A surface that mixes exposed hydrophobic side chains with arginines and neutral polar groups poses a double problem: a binder must cover the former without stripping the latter of their hydrogen bonds. Such a site, on a capsid protein from Bacillaceae, was the target of a 91-residue helical minibinder. All structures and outcomes described here were computed, and none was measured.

Target sequence: MDFVKVRKDHIKWNIQRNPTDITISRTEKKRVGGGFDEAESNPGPFTVRIYQASTTETKETNGVVGAKQTNDSWSMLADSEADLKSGTNVEDRFEAGGYGHFVITAVRPQIVMNQIVGYQADLERVG

Starting binder sequence: QEAREEFRELLELLEYLAKTSDPELSEVINMLKSELEEFIKFASEGDEEEEEQFFKALLSMLKEEQEIRGPEGREALRAIEDAFRSVRRRR

The binder's second and third helices lay against a helical stretch near the target's N-terminus and the adjoining strands. Each mutant was compared with the baseline, the best design obtained up to that point. Substitutions always refer to the binder, and target residues are identified as such.

Relative to the baseline, Glu24Pro+Ile68Leu+Arg69Gln made a much poorer predicted binder. Glu24 had rested on target Arg17 and paired with target Arg49, Ile68 had lain against target Tyr51, and Arg69 had hydrogen-bonded to target Asn14. The mutant could not be placed reliably. Proline removes the charge and can distort a helix, but its share of the loss was not isolated.

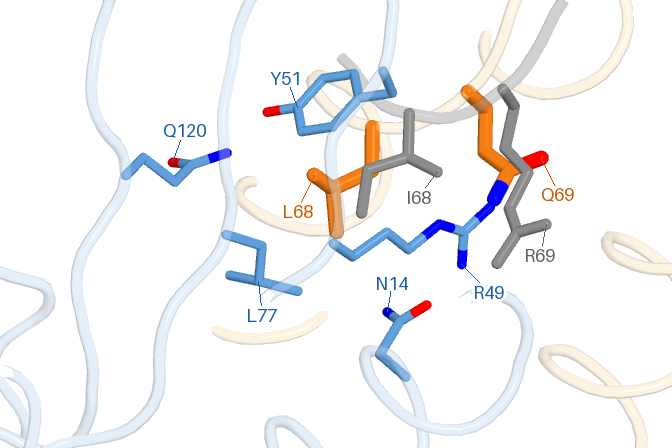
Ile68Leu and Arg69Gln near target Asn14, Arg49 and Tyr51, with old side chains in gray, new ones in orange and target residues in blue. In every panel, a dashed line is a polar contact in that particular model; only those that persist from model to model count as bonds in the text.

Met31Tyr made predicted binding stronger. Methionine, in the second helix, had lain against target His10 and Trp13. Tyrosine kept both contacts and added a hydrogen bond to the His10 backbone, suggesting that a ring with a polar tip suited this aromatic patch. Nearby, binder Glu27 gained a salt bridge to target Arg17. This mutant became the baseline.

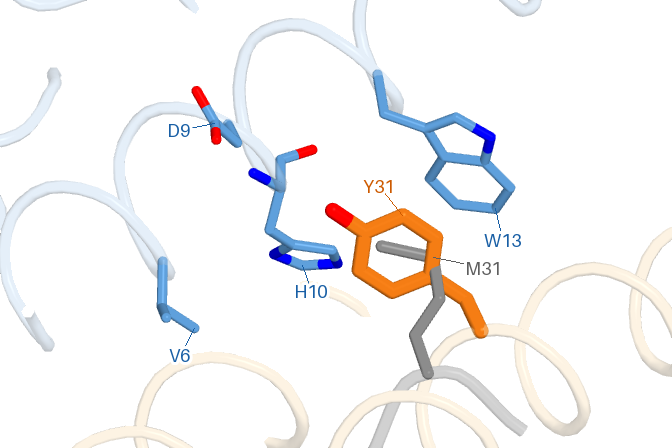
Met31Tyr beside target His10 and Trp13.

With Glu50Val+Met61Asn+Arg69Val, the binder's modelled hold loosened sharply. Glu50 had contacted target Phe3 and the backbone of Met1, Met61 had covered target Val6, Arg7 and His10, and Arg69 had sat near like charges. No dependable complex emerged. Losing methionine's nonpolar bulk may have outweighed any relief from repulsion.

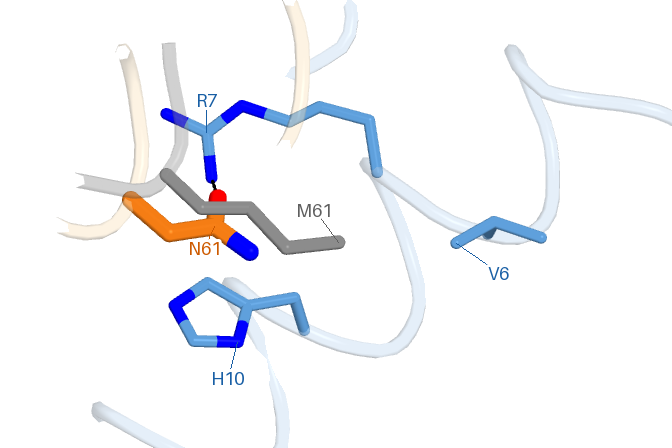
Met61Asn beside target Val6, Arg7 and His10.

Glu64Asp amounted to a large loss for predicted binding. From the third helix, glutamate had formed a salt bridge with target Arg7, hydrogen-bonded to target Asn14 and touched target Leu77. Aspartate, one methylene shorter, kept only the salt bridge. Charge alone therefore seemed insufficient without the reach.

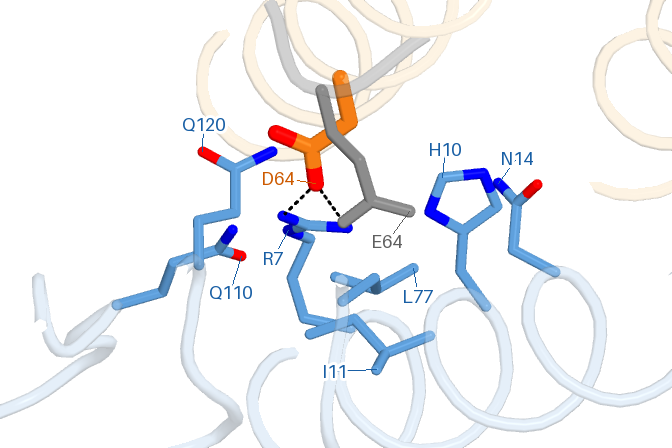
Glu64Asp among target Arg7, Asn14 and Leu77.

Glu64Asn likewise yielded a far poorer binder than the baseline in the prediction. Both short and neutral, asparagine forfeited the salt bridge as well, and merely grazed target Arg7, Leu77 and their neighbours. An ability to hydrogen-bond apparently could not replace glutamate's length and charge.

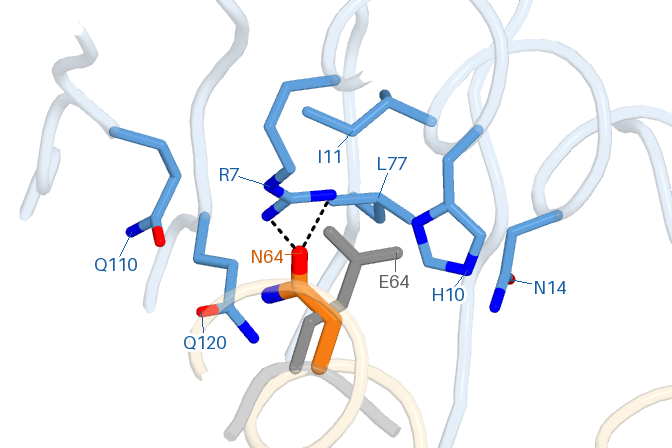
Glu64Asn among target Arg7, Asn14 and Leu77.

Asp22Gly+Glu67Asn+Arg74Lys made computed binding much weaker. Glu67 had lain on target Tyr51, hydrogen-bonded to it and to target Gln120, and paired with target Arg108; asparagine only skimmed this area. Lys74 lost the arginine's salt bridge to target Glu57, while position 22 had no lasting contact in either form. Either set of lost polar interactions could have contributed.

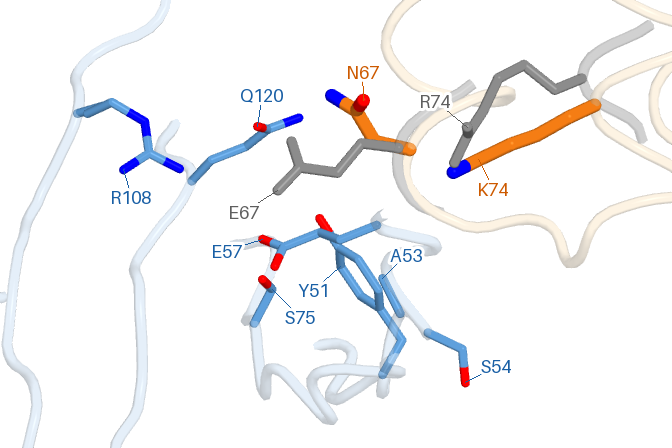
Glu67Asn and Arg74Lys near target Tyr51, Glu57, Arg108 and Gln120.

Once Ser60Ala was present, the predicted hold loosened. Serine had hydrogen-bonded to target Arg7 through both side chain and backbone, whereas alanine simply rested against it. The hydrogen bond from binder Tyr31 also disappeared. The small hydroxyl probably helped position the arginine, although the penalty was milder than those at position 64.

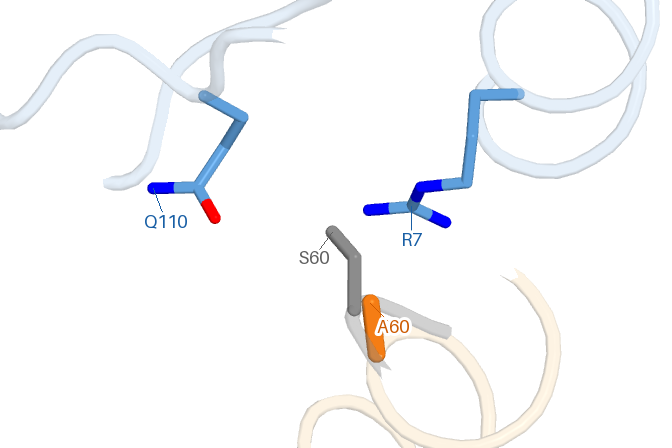
Ser60Ala beside target Arg7 and Gln110.

Phe39Tyr+Glu64Lys+Glu67Pro represented a severe loss for modelled binding. Phe39 had covered target Met1 and Phe3, and the two glutamates had anchored the third helix. The mutant had no trustworthy placement. A positive charge facing target Arg7 and a proline within the helix were both plausible causes, leaving the tyrosine's effect unknown.

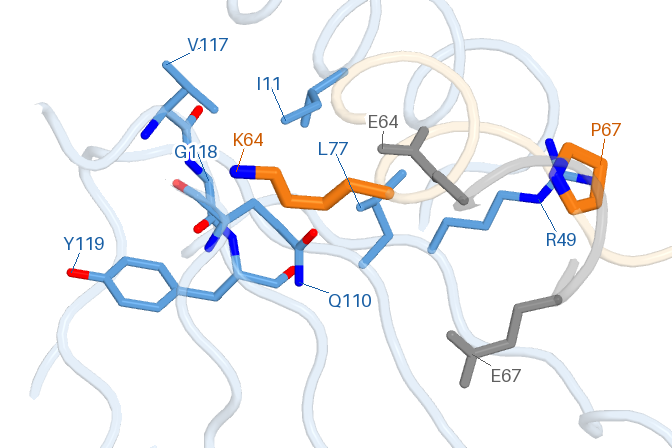
Glu67Pro and Glu64Lys, with the mutant overlaid on the baseline pose, near target Ile11, Arg49, Leu77 and Gln110.

Against the baseline, Glu67Ile gave a much poorer predicted binder. Isoleucine lost the hydrogen bonds to target Tyr51 and Gln120 and the salt bridge to target Arg108, and made only glancing contact in return. Together with the earlier asparagine, this suggested that the position needed a long side chain ending in hydrogen-bond acceptors.

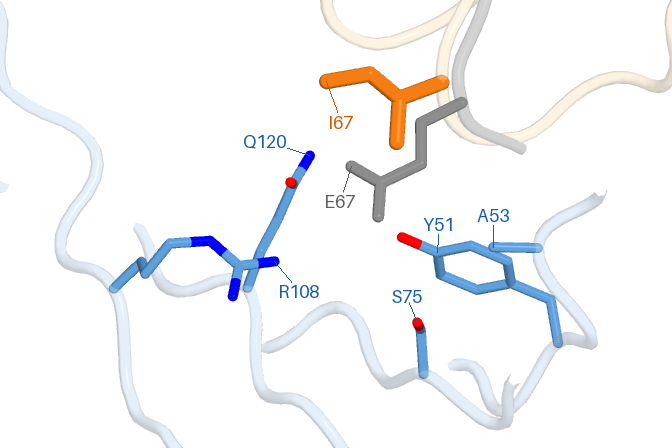
Glu67Ile near target Tyr51, Arg108 and Gln120.

Tyr31Met+Glu65His+Pro71Lys made predicted binding far weaker. Restoring methionine removed the hydrogen bond to the backbone of target His10. His65 preserved the glutamate's hydrogen bonds to target His10 and Asn14, and Lys71 gave up only a faint contact with target Ser54. The reversion probably contributed, but the contacts did not fully explain so large a decline.

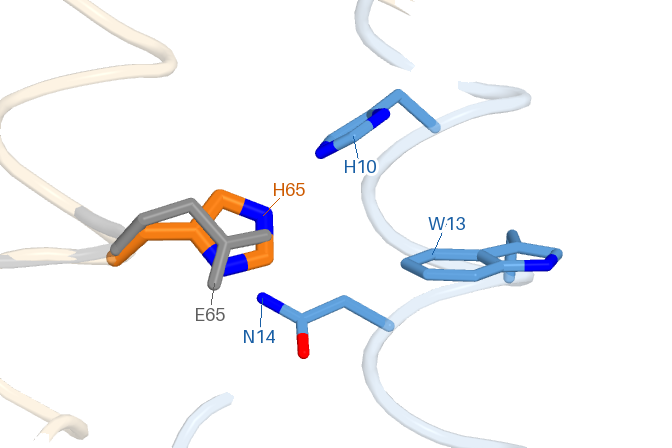
Glu65His beside target His10, Trp13 and Asn14.

With Glu27Lys+Tyr31Phe+Glu64Lys, the computed hold slackened greatly. The glutamates had paired with target Arg17 and Arg7, respectively, so each lysine would be expected to replace attraction with repulsion. Phenylalanine also lacked the hydroxyl of Tyr31. No reliable arrangement was found, and these effects could not be separated.

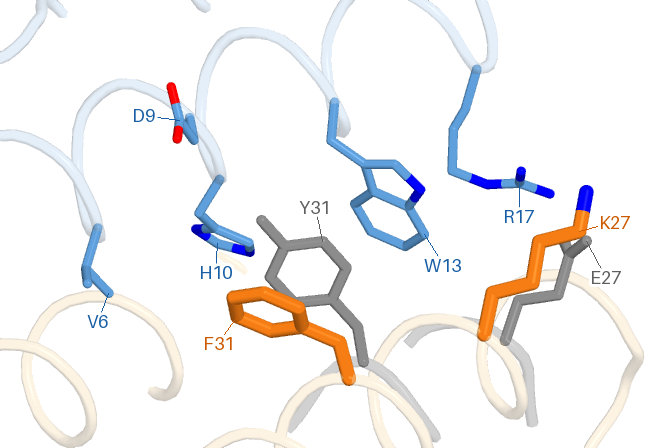
Tyr31Phe and Glu27Lys, with the mutant superposed on the baseline pose, near target His10, Trp13 and Arg17.

Gln53Ile+Ala57Val+Ile68Leu proved a gain for predicted binding. Gln53 and Ala57 had both touched target Phe3; Ile53 extended this contact to target Met113, and Val57 to target Val112. Leu68 retained target Tyr51 and additionally reached target Asn14 and Arg49. Binder Glu24 and Glu65 also gained salt bridges to target Arg17.

Fuller nonpolar packing along the third helix was the likely explanation, though no single substitution could be credited. The result also showed that Leu68, present in the first mutant, could be accommodated. All three substitutions were carried into the new baseline.

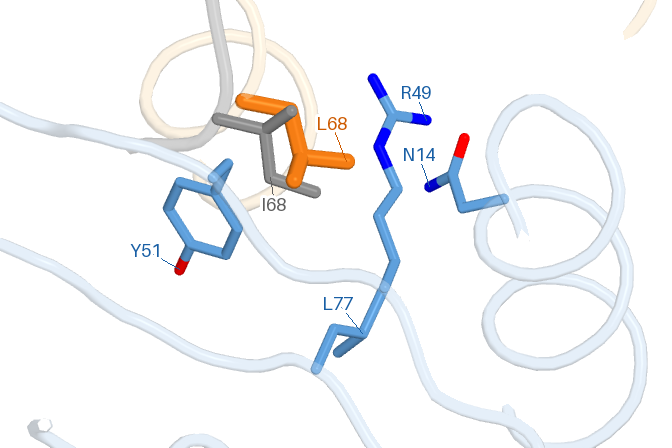
Ile68Leu among target Asn14, Arg49, Tyr51 and Leu77.

Compared with this baseline, Glu64Ala+Glu65Leu+Leu68Gln produced a far poorer binder in the model. The substitutions removed the carboxylates that had engaged target Arg7, His10, Asn14 and Arg17, and made the contact with target Tyr51 polar. The complex could not be positioned with certainty, consistent with a mismatch of polarity along this stretch.

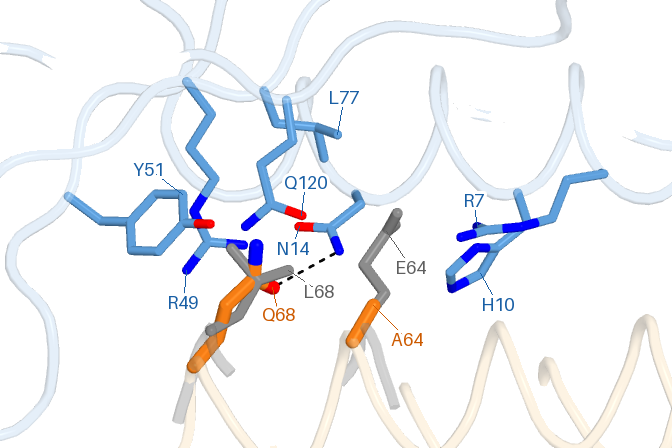
Leu68Gln and Glu64Ala near target Arg7, Asn14 and Tyr51.

Glu27Val+Glu50Ser+Glu67Ile made predicted binding much weaker. The three glutamates had supplied, in order, a salt bridge to target Arg17, packing against target Phe3, and hydrogen bonds to target Tyr51 and Gln120. No credible complex remained. Glu67Ile had already been damaging alone and may have sufficed here.

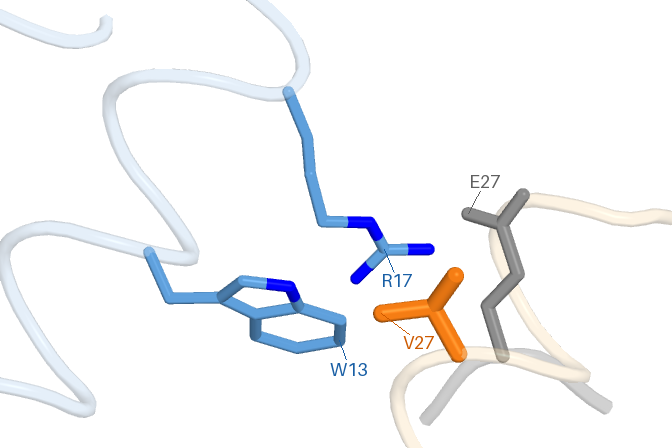
Glu27Val, with the mutant laid over the baseline pose, near target Trp13 and Arg17.

Given Glu35Asn+Phe54Asn+Val57Ile, the modelled hold loosened drastically. Glu35 had touched target Val6, Phe54 had covered target Met1 and Phe3, and Val57 had met target Phe3 and Val112. The mutant's placement was unresolved. Exchanging an aromatic ring for a small amide probably undermined this hydrophobic cluster, although crowding by isoleucine could not be excluded.

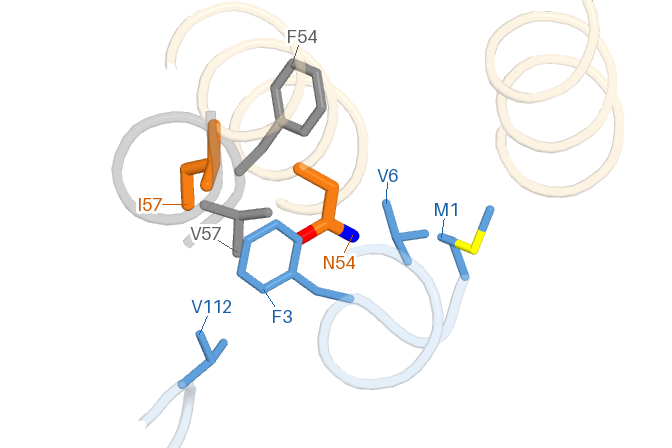
Val57Ile and Phe54Asn near target Met1, Phe3 and Val112.

Tyr31Leu+Glu50Arg+Glu64Val was a heavy loss for computed binding. Leu31 no longer held target His10 or Trp13, and Val64 only brushed target Arg7 and Leu77, with neither the salt bridge nor the hydrogen bond of glutamate. Arg50 still lay against target Phe3, so the contacts pointed chiefly to the two aliphatic replacements.

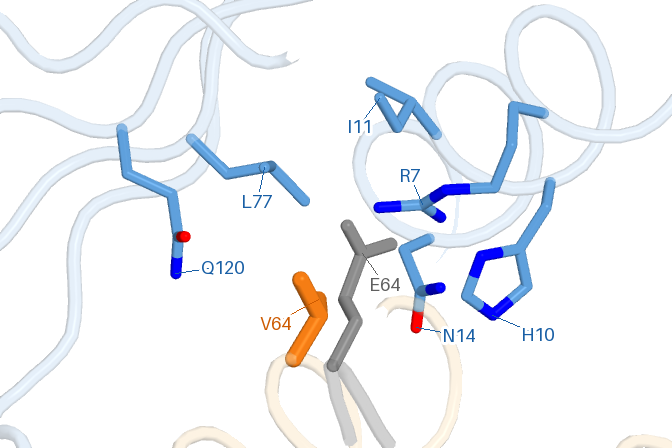
Glu64Val among target Arg7, Asn14 and Leu77.

Relative to the baseline, Gly46Phe made an essentially equivalent predicted binder. The loop glycine had made no persistent contact, whereas phenylalanine reached target Met1 and Phe3. Binder Phe39, however, lost its contact with that Phe3, and two other interactions lapsed. The new ring seemingly traded contacts for existing ones, and it was not retained.

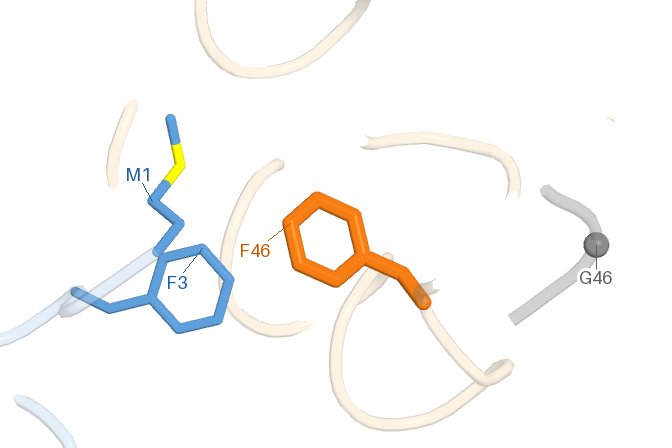
Gly46Phe beside target Met1 and Phe3, with the baseline binder overlaid on the new pose.

The best design overall thus combined Met31Tyr with Gln53Ile+Ala57Val+Ile68Leu. Its interface was modelled with confidence, and it was predicted to bind far better than the starting design.

Final binder sequence: QEAREEFRELLELLEYLAKTSDPELSEVINYLKSELEEFIKFASEGDEEEEEIFFKVLLSMLKEEQELRGPEGREALRAIEDAFRSVRRRR

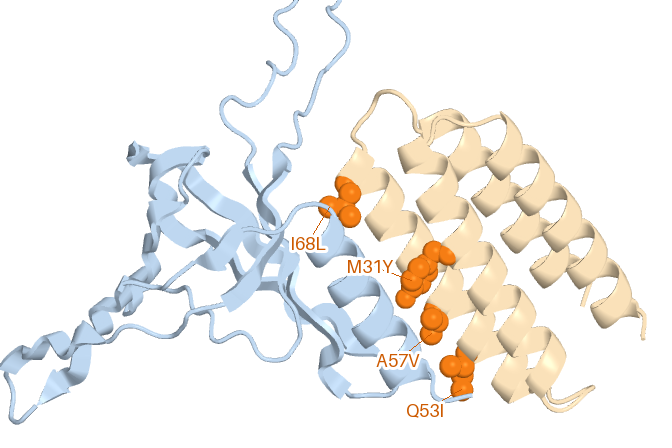
The final complex, with the target in pale blue, the binder in pale orange and side chains differing from the start as orange spheres.

Taken together, the predictions favored long, acidic side chains at the polar centre of the site. Binder Glu64 spanned target Arg7 and Asn14, Glu67 engaged target Tyr51 and Gln120, and Ser60 supplied a hydroxyl to target Arg7; replacing any of these singly was unfavorable. Binder Glu24, Glu27 and Glu65 surrounded target Arg17, though their individual contributions were untested. Position 31 was best served by tyrosine, which both covered target His10 and Trp13 and formed a hydrogen bond.

On either flank, the predictions favored nonpolar packing: binder Phe39, Ile53, Phe54 and Val57 around target Met1, Phe3, Val112 and Met113, and binder Leu68 against target Tyr51. An extra aromatic ring at position 46 brought no advantage. The predictions argued most directly against shortening or neutralizing the glutamates at 64 and 67. With less certainty, since these came only in combinations, they also argued against lysines facing the target's arginines, prolines within the binding helices and polar replacements in the hydrophobic contacts.